# Refining a nanobody against a CHC2 zinc finger protein

The target was a CHC2 zinc finger domain-containing protein from Limosilactobacillus fermentum, or possibly one domain of it. The binder was a nanobody of 123 residues.

Target sequence: MVKDNNYVEQLKGMLPQYLDILGVSTKRPFKCLNPNHMDKTPSMSFDAKDGRHVHCFGCGATLDIFDLIAVNELKSPVIDGPDGKPKVEYSFSEAYNKILQVFNVDAKPILKVNINSLKMNERAN

Starting nanobody: QVQLVESGGGLVQAGGSLRLSCAASGRSISDYFMGWFRQAPGKERESVAAIDRSLGHTHYADSVKGRFTISRDNSKNTVYLQMNSLKPEDTAVYYCAALDFSLPGGRYGYNYWGQGTQVTVSS

The two are predicted to dock like this:
């Protein structure tokens, strides 16, 4: 349904609330949330301008709420992405459902749509 | 797209100070996470300092904490790195970089890079 995409954007805006659950203050830098980065001093900060990302100046990780849910709740691996930028590997539907559980929100069905689907024209145009 | 030009490098004796400038053109630095990196001969490029675009939080490598200060002046579209108590180990090419979250990943997570400015600290 069309509402699923709008709902996803709303969930991305809940990053500050998730950081509160993790005990992380957004008022100051904090230790990097990439489990592969063992920093001794805080290297990560919350981007208050967009409200949707945290960024580590040490390892380069830029993570949204789906990434953090995948890492902390689903124990998803962080791998080297393009050009060495850390990337969290996860199933979108699993992360989405986990966010709903964490925030105690009624689950909404997520259509498992293969984006390389056979429909060439109409919605992709 | 933003273009970055560093300046202020040079030769300085240990214990001295330098101030690096990173002049930006094309877009406002207020839209980017700004960082300073350095690369010594035969070593990997490493992060030195960064300043976020929202609250102005600053981040420093342990090796420079207390000696270096990053700042930005949005009205001049310029980022600075004040380097005090310089050591021979600070000798490197220093690079300014900007991060735009809307773009695919770049080197060390940053998308735009300056050409670099040489800093040489003699003992």
């Amino acid at each position: 349904m069309v509402k699923d995409n709008n709902y996803v954007e709303q969930l991305k805006g809940m990053l500050p609330q998730y950081l509160d659950i993790l005990g992380v203050s957004t008022k100051r830098p904090f230790k990097c949330l990439n489990p592969n980065h063992m920093d001794k001093t805080p290297s990560m900060s919350f981007d208050a301008k967009d409200g949707r990302h945290v960024h580590c100046f040490g390892c380069g990780a830029t993570l949204d709420i789906f990434d953090l849910i995948a890492v902390n709740e689903l124990k998803s691996p962080v791998i080297d992405g393009p050009d060495g930028k850390p990337k969290v590997e996860y199933s979108f539907s699993e992360a989405y459902n986990k966010i709903l559980q964490v925030f105690n929100v009624d689950a909404k069905p997520i259509l498992k749509v293969n984006i390389n689907s056979l429909k060439m024209n109409e919605r992709a145009n | 797209q933003v273009q970055l030009v560093e300046s202020g490098g040079g030769l300085v004796q240990a214990g001295g100070s330098l101030r690096l400038s990173c002049a930006a053109s094309g877009r406002s630095i207020s839209d980017y996470f700004m960082g300073w990196f350095r690369q010594a001969p035969g070593k990997e490029r490493e992060s030195v300092a960064a300043i976020d675009r929202s609250l102005g939080h600053t981040h420093y490598a342990d090796s420079v904490k207390g000696r270096f200060t990053i700042s930005r002046d949005n009205s001049k579209n310029t980022v600075y790195l004040q380097m005090n108590s310089l050591k021979p180990e600070d000798t490197a090419v220093y690079y300014c970089a900007a991060l735009d979250f809307s773009l695919p990943g770049g080197r060390y997570g940053y998308n735009y890079w300056g050409q670099g400015t040489q800093v040489t600290v003699s003992s």

The site on the target combined strand residues, including Ser45, His55, Thr62 and Lys85, with loops bearing Lys27 to Pro29, Asp47 to Asp50, His53 and Phe57. Numbering runs sequentially along each chain and follows no antibody scheme.

All structures and outcomes here were computed, not measured. Each variant carried one change to the working design, meaning the best design up to that point.

## 1. Ala50 to Lys

In this binder, changing Ala50 to Lys in CDR2 greatly boosted predicted binding. The starting nanobody could not be placed reliably on the target, whereas in the variant Lys50 lay against target Phe57 and hydrogen-bonded to its backbone. Lysine offers a long hydrocarbon stem for packing and a terminal amine for a backbone carbonyl, so it probably supplied an anchor beyond alanine's reach. This variant became the working design.

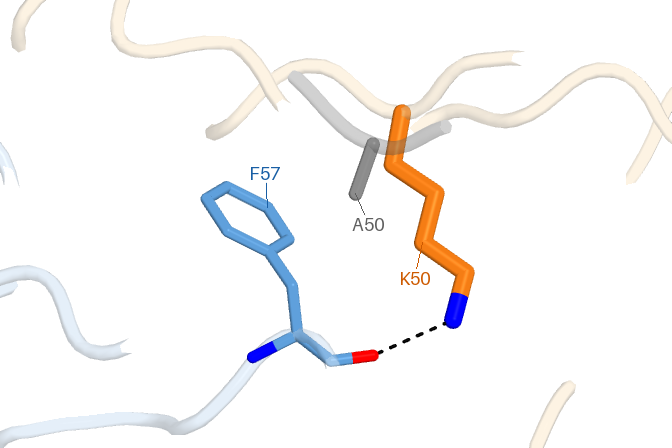
Ala50 to Lys beside target Phe57, with the old side chain in gray, the new one in orange and the target in blue. The close-ups each come from a single predicted structure, whose polar contacts are dashed; the text follows the consensus of the predictions, so the two can differ.

## 2. Tyr108 to Trp

When Tyr108 in CDR3 was changed to Trp, modelled binding went down sharply. Neither residue touched the target consistently, yet binder Asp52 lost its contacts with target Ser45 and Phe57, and binder Arg53 stopped packing against target Asp47. The larger ring may have disturbed the binding loops indirectly, though the contacts did not show how. Tyr108 was kept.

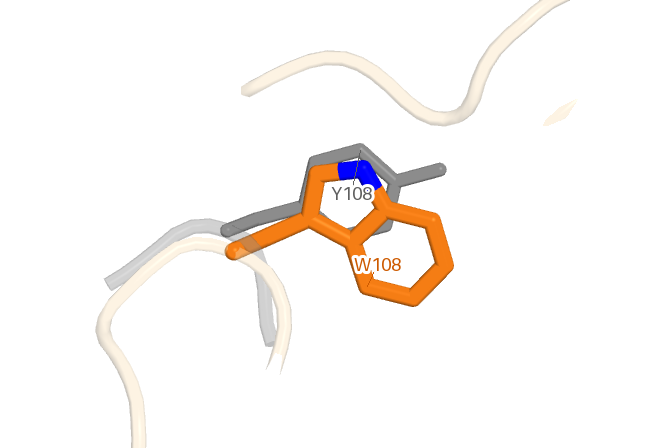
Tyr108 to Trp, with no target residue near enough to draw.

## 3. Leu99 to Ala

Engineered into the working design, Leu99 to Ala in CDR3 was predicted to loosen binding greatly. Leucine had rested against target His55, a contact the short alanine did not maintain. Binder Phe101 also came away from target Asp47 and His53, and binder Asp52 from target Phe57. Leu99, which was retained, therefore seemed to support the surrounding interface as well.

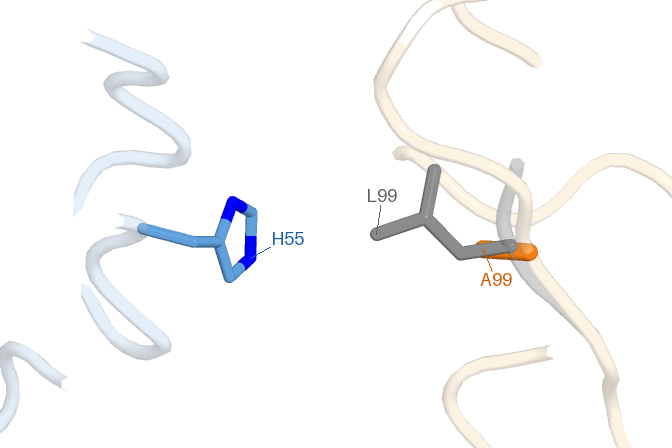
Leu99 to Ala beside target His55.

## 4. Asp31 to Glu

Compared with the working design, the computed outcome of Asp31 to Glu in CDR1 was strongly negative for binding. Aspartate had formed a salt bridge with target Lys49, and with glutamate the nanobody had no dependable placement. The charge was the same, so the extra methylene probably put the carboxylate in a less useful position. Asp31 stayed.

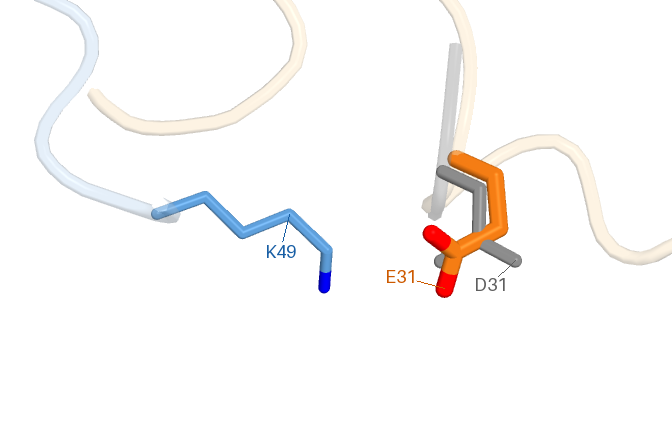
Asp31 to Glu beside target Lys49.

## 5. Asp52 to Gln

The predicted effect of Asp52 to Gln in CDR2 was much weaker binding. Aspartate had hydrogen-bonded to target Ser45 and packed against target Phe57, while the variant's binding mode was uncertain. Glutamine is both longer and uncharged, and this comparison could not separate the two effects. The change was dropped.

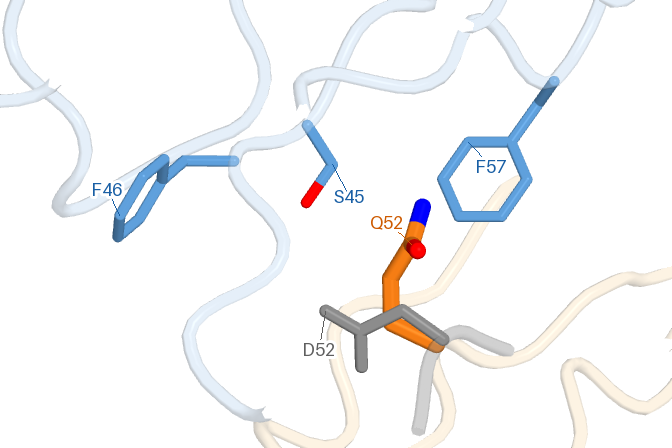
Asp52 to Gln, overlaid on the working design's pose, with target Ser45, Phe46 and Phe57.

## 6. His57 to Leu

In this nanobody, changing His57 to Leu in CDR2 greatly reduced predicted binding. Histidine had hydrogen-bonded to target Ser45 and the backbone of target Lys27, while nestling against Arg28, Pro29 and Ser45. Leucine kept only the Pro29 contact. Hydrogen bonds from binder Asp52 to target Ser45 and from the binder's Leu103 backbone to target Lys85 also disappeared. A purely hydrophobic side chain apparently could not replace the polar ring, and His57 remained.

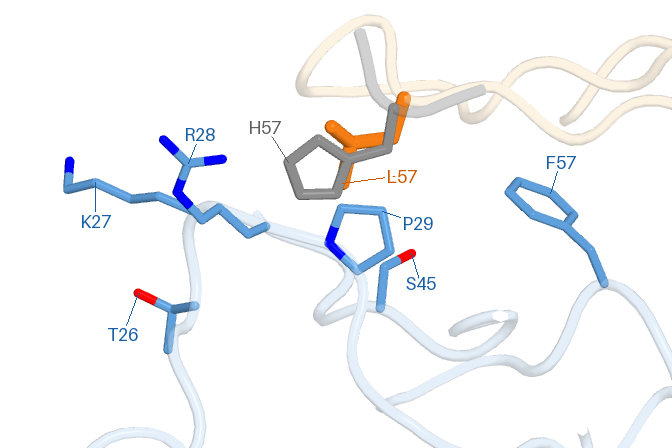
His57 to Leu among target Lys27, Arg28, Pro29, Ser45 and Phe57.

## 7. Thr58 to Ser

With Thr58 to Ser applied in CDR2, expected binding fell steeply. Threonine had only grazed target Pro29 and Phe57, yet the serine variant could not be positioned with confidence. Such light contacts did not explain the loss, although threonine's branched side chain may have steadied the backbone next to binder His57. Thr58 was kept.

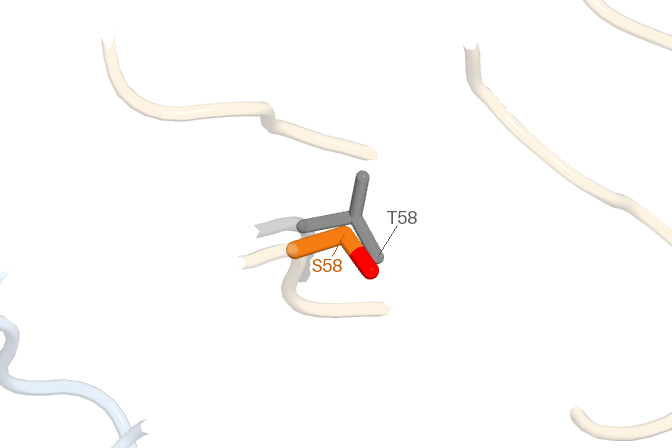
Thr58 to Ser, with no target residue close enough to show.

## 8. His57 to Glu

Introduced into the working design, His57 to Glu loosened modelled binding severely. Histidine had linked the target's Lys27 to Pro29 loop with Ser45, but glutamate gave no trustworthy arrangement of the complex. A carboxylate normally cannot donate a hydrogen bond to a backbone carbonyl and has no ring to pack, either of which could have mattered. The change was set aside.

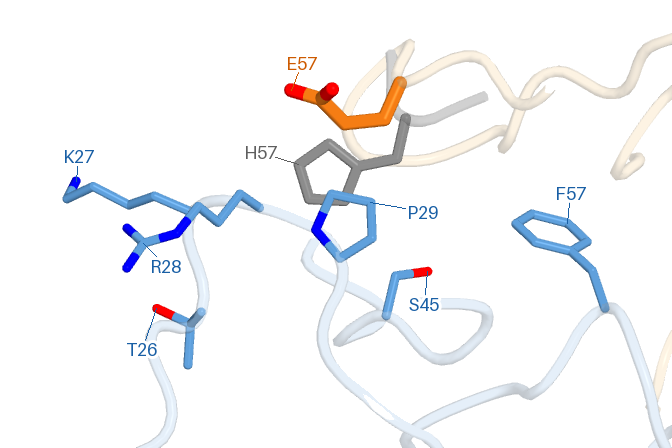
His57 to Glu among target Lys27, Arg28, Pro29, Ser45 and Phe57.

## 9. Ser54 to Thr

Against the working design, Ser54 to Thr in CDR2 was computed to be highly unfavorable for binding. Serine had hydrogen-bonded to the backbone of target Ala48 and sat against Ala48 and Lys49. Threonine preserved the hydroxyl, but the nanobody's position became uncertain, perhaps because the added methyl crowded this close approach. Ser54 stayed.

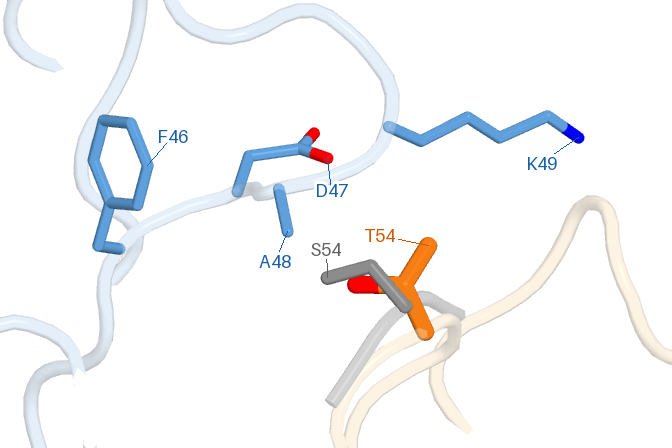
Ser54 to Thr beside target Phe46, Asp47, Ala48 and Lys49.

## 10. His57 to Thr

The expected effect of His57 to Thr was far weaker binding. No reliable complex emerged, so threonine's contacts could not be read. Although it can form hydrogen bonds, it was probably too short to reach both target Ser45 and the Lys27 backbone as histidine had. The working design was unchanged.

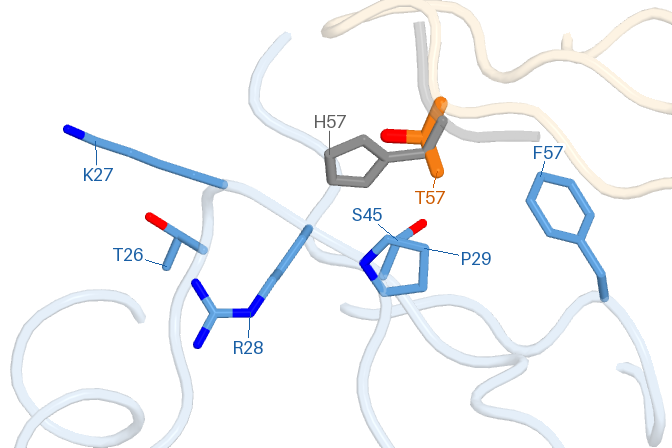
His57 to Thr among target Lys27, Arg28, Pro29, Ser45 and Phe57.

## 11. Phe101 to Asp

In this binder, Phe101 to Asp in CDR3 cut predicted binding heavily. Phenylalanine had covered target Asp47, His53, His55 and Thr62, while its backbone hydrogen-bonded to target Lys85. The variant had no convincing placement. Aspartate removed a broad packing surface and would have brought a negative charge near target Asp47, both plausible penalties. Phe101 was retained.

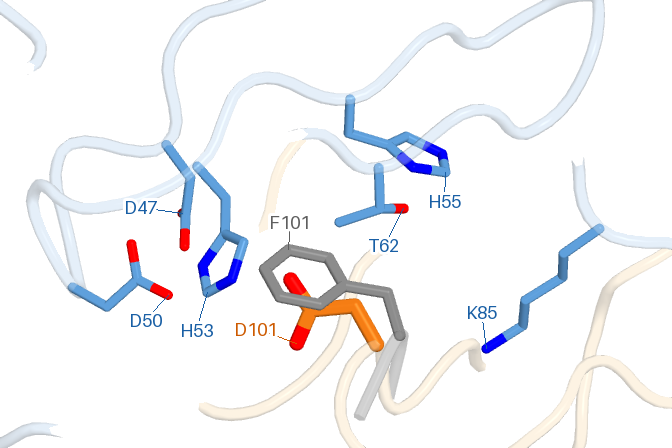
Phe101 to Asp, overlaid on the working design's pose, with target Asp47, His53, His55, Thr62 and Lys85.

## 12. Gly105 to Ser

When Gly105 in CDR3 became Ser, computed binding went down markedly. The glycine backbone had hydrogen-bonded to target Asp83, whereas serine merely brushed Asp83 and Lys85. Binder Arg53 also lost its packing against target Asp47. Glycine allows backbone shapes that other residues resist, and the loop may have needed one here. Gly105 stayed.

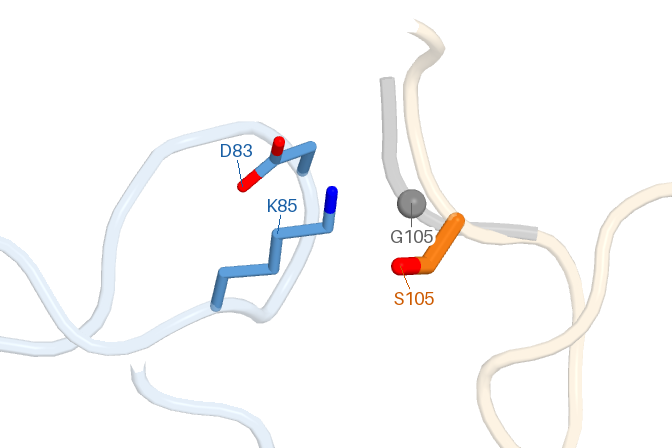
Gly105 to Ser beside target Asp83 and Lys85.

## 13. His57 to Tyr

Built into the working design, His57 to Tyr was predicted to loosen binding greatly. Tyrosine touched target Pro29 but reproduced none of histidine's hydrogen bonds. Binder Asp52 also lost its bond to target Ser45, and binder His59 parted from target Ser43. Together with Leu, Glu and Thr, this suggested that the position needed compact ring packing and well-placed polar atoms at once. Histidine was kept.

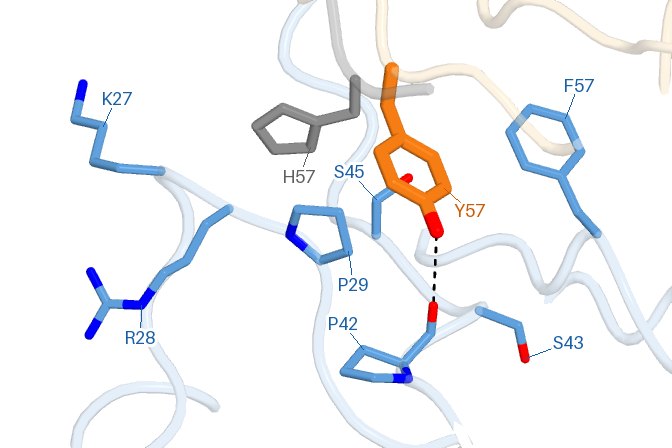
His57 to Tyr among target Lys27, Arg28, Pro29, Ser43 and Ser45.

## 14. Phe101 to Ile

Relative to the working design, the computed outcome of Phe101 to Ile was negative for binding. Isoleucine still met target His53 and Thr62, but lost Asp47, His55 and the backbone bond to Lys85. Binder Phe33 gained contact with target Asp47, while binder Asp52 and His57 lost their hydrogen bonds to target Ser45. The penalty was milder than with aspartate, suggesting that hydrophobic bulk did part of the ring's job. Phe101 remained.

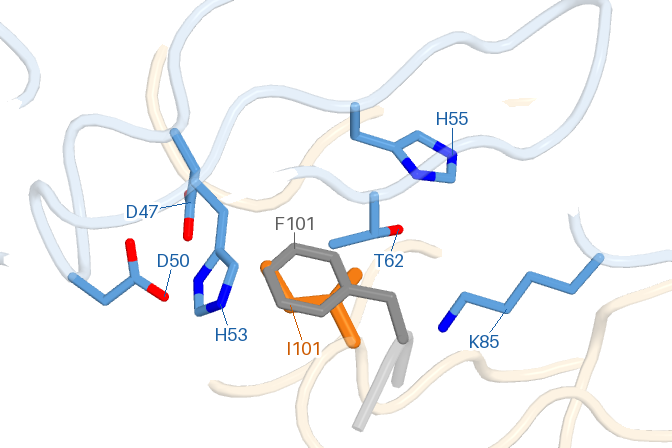
Phe101 to Ile among target Asp47, His53, His55, Thr62 and Lys85.

## 15. Arg53 to Thr

The modelled effect of Arg53 to Thr in CDR2 was much weaker binding. Arginine had formed salt bridges with target Asp47 and Asp50 and lain along Asp47 and Lys49. With threonine, the complex was no longer well defined. A short, neutral side chain presumably could not engage this acidic pair, and the change was discarded.

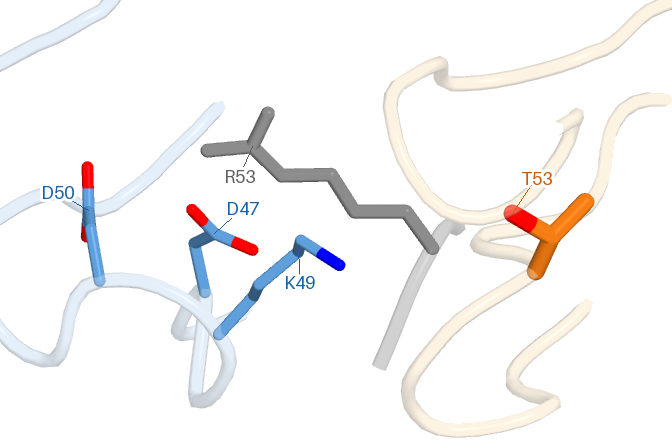
Arg53 to Thr, overlaid on the working design's pose, with target Asp47, Lys49 and Asp50.

## 16. Phe33 to Trp

In this nanobody, Phe33 to Trp in CDR1 boosted predicted binding. Phenylalanine had packed against target His55 and Phe57, and tryptophan kept both while extending to Ser45 and Asp47. Binder Asp52 lost its hydrogen bond to target Ser45 and its contact with Phe57, but the wider coverage of the indole ring apparently outweighed that cost. Trp33 joined Lys50 in the working design.

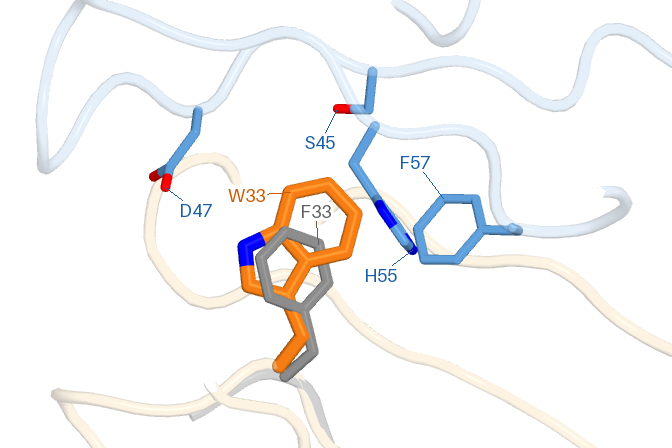
Phe33 to Trp among target Ser45, Asp47, His55 and Phe57.

## 17. Arg53 to Lys

When Arg53 to Lys was applied, predicted binding dropped sharply. Lysine kept the positive charge, yet the nanobody could no longer be placed reliably. Arginine's flat guanidinium group can share hydrogen bonds between carboxylates, as its bridges to target Asp47 and Asp50 suggested. With threonine also faring poorly, reach and shape seemed to matter beyond charge alone. Arg53 was kept.

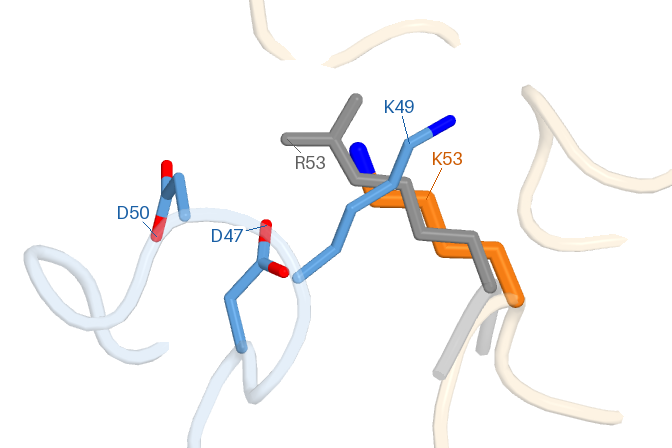
Arg53 to Lys beside target Asp47, Lys49 and Asp50.

## The resulting design

The best design overall carried Ala50 to Lys and Phe33 to Trp. It was predicted to bind far better than the starting nanobody, with a confidently modelled interface.

Final nanobody: QVQLVESGGGLVQAGGSLRLSCAASGRSISDYWMGWFRQAPGKERESVAKIDRSLGHTHYADSVKGRFTISRDNSKNTVYLQMNSLKPEDTAVYYCAALDFSLPGGRYGYNYWGQGTQVTVSS

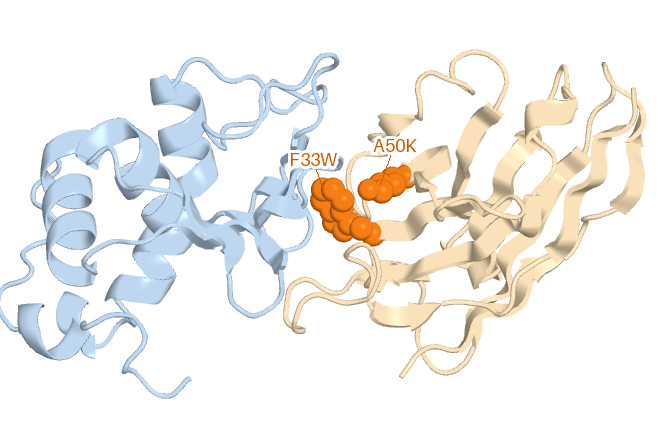
The whole final complex, with the target in pale blue, the binder in pale orange and the changed side chains, Lys50 and Trp33, as orange spheres.

## What this target wants from a binder

Around target His55 and Phe57, the predictions favored long or broad binder side chains: Lys50 reaching Phe57 and its backbone, Trp33 spanning both rings, Leu99 against His55, and an aromatic Phe101 extending over Asp47, His53 and Thr62.

At the target's loops, they favored polar groups with a particular geometry. Binder Arg53 paired with Asp47 and Asp50, Asp31 with Lys49, and a small Ser54 with the Ala48 backbone. Binder His57 joined the Lys27 backbone to Ser45, while Gly105 offered its own backbone to Asp83.

The predictions argued against shrinking the packing residues, placing an acid at binder position 101, or replacing His57 with a side chain offering only part of its chemistry. They also disfavored seemingly conservative swaps at binder Asp31, Arg53, Ser54 and Gly105, and even at Thr58 and Tyr108, which had little or no target contact. Glutamine was disfavored at position 52, although Asp52's own contacts appeared dispensable once Trp33 was present. Both predicted gains came from larger side chains that added contact around target Phe57.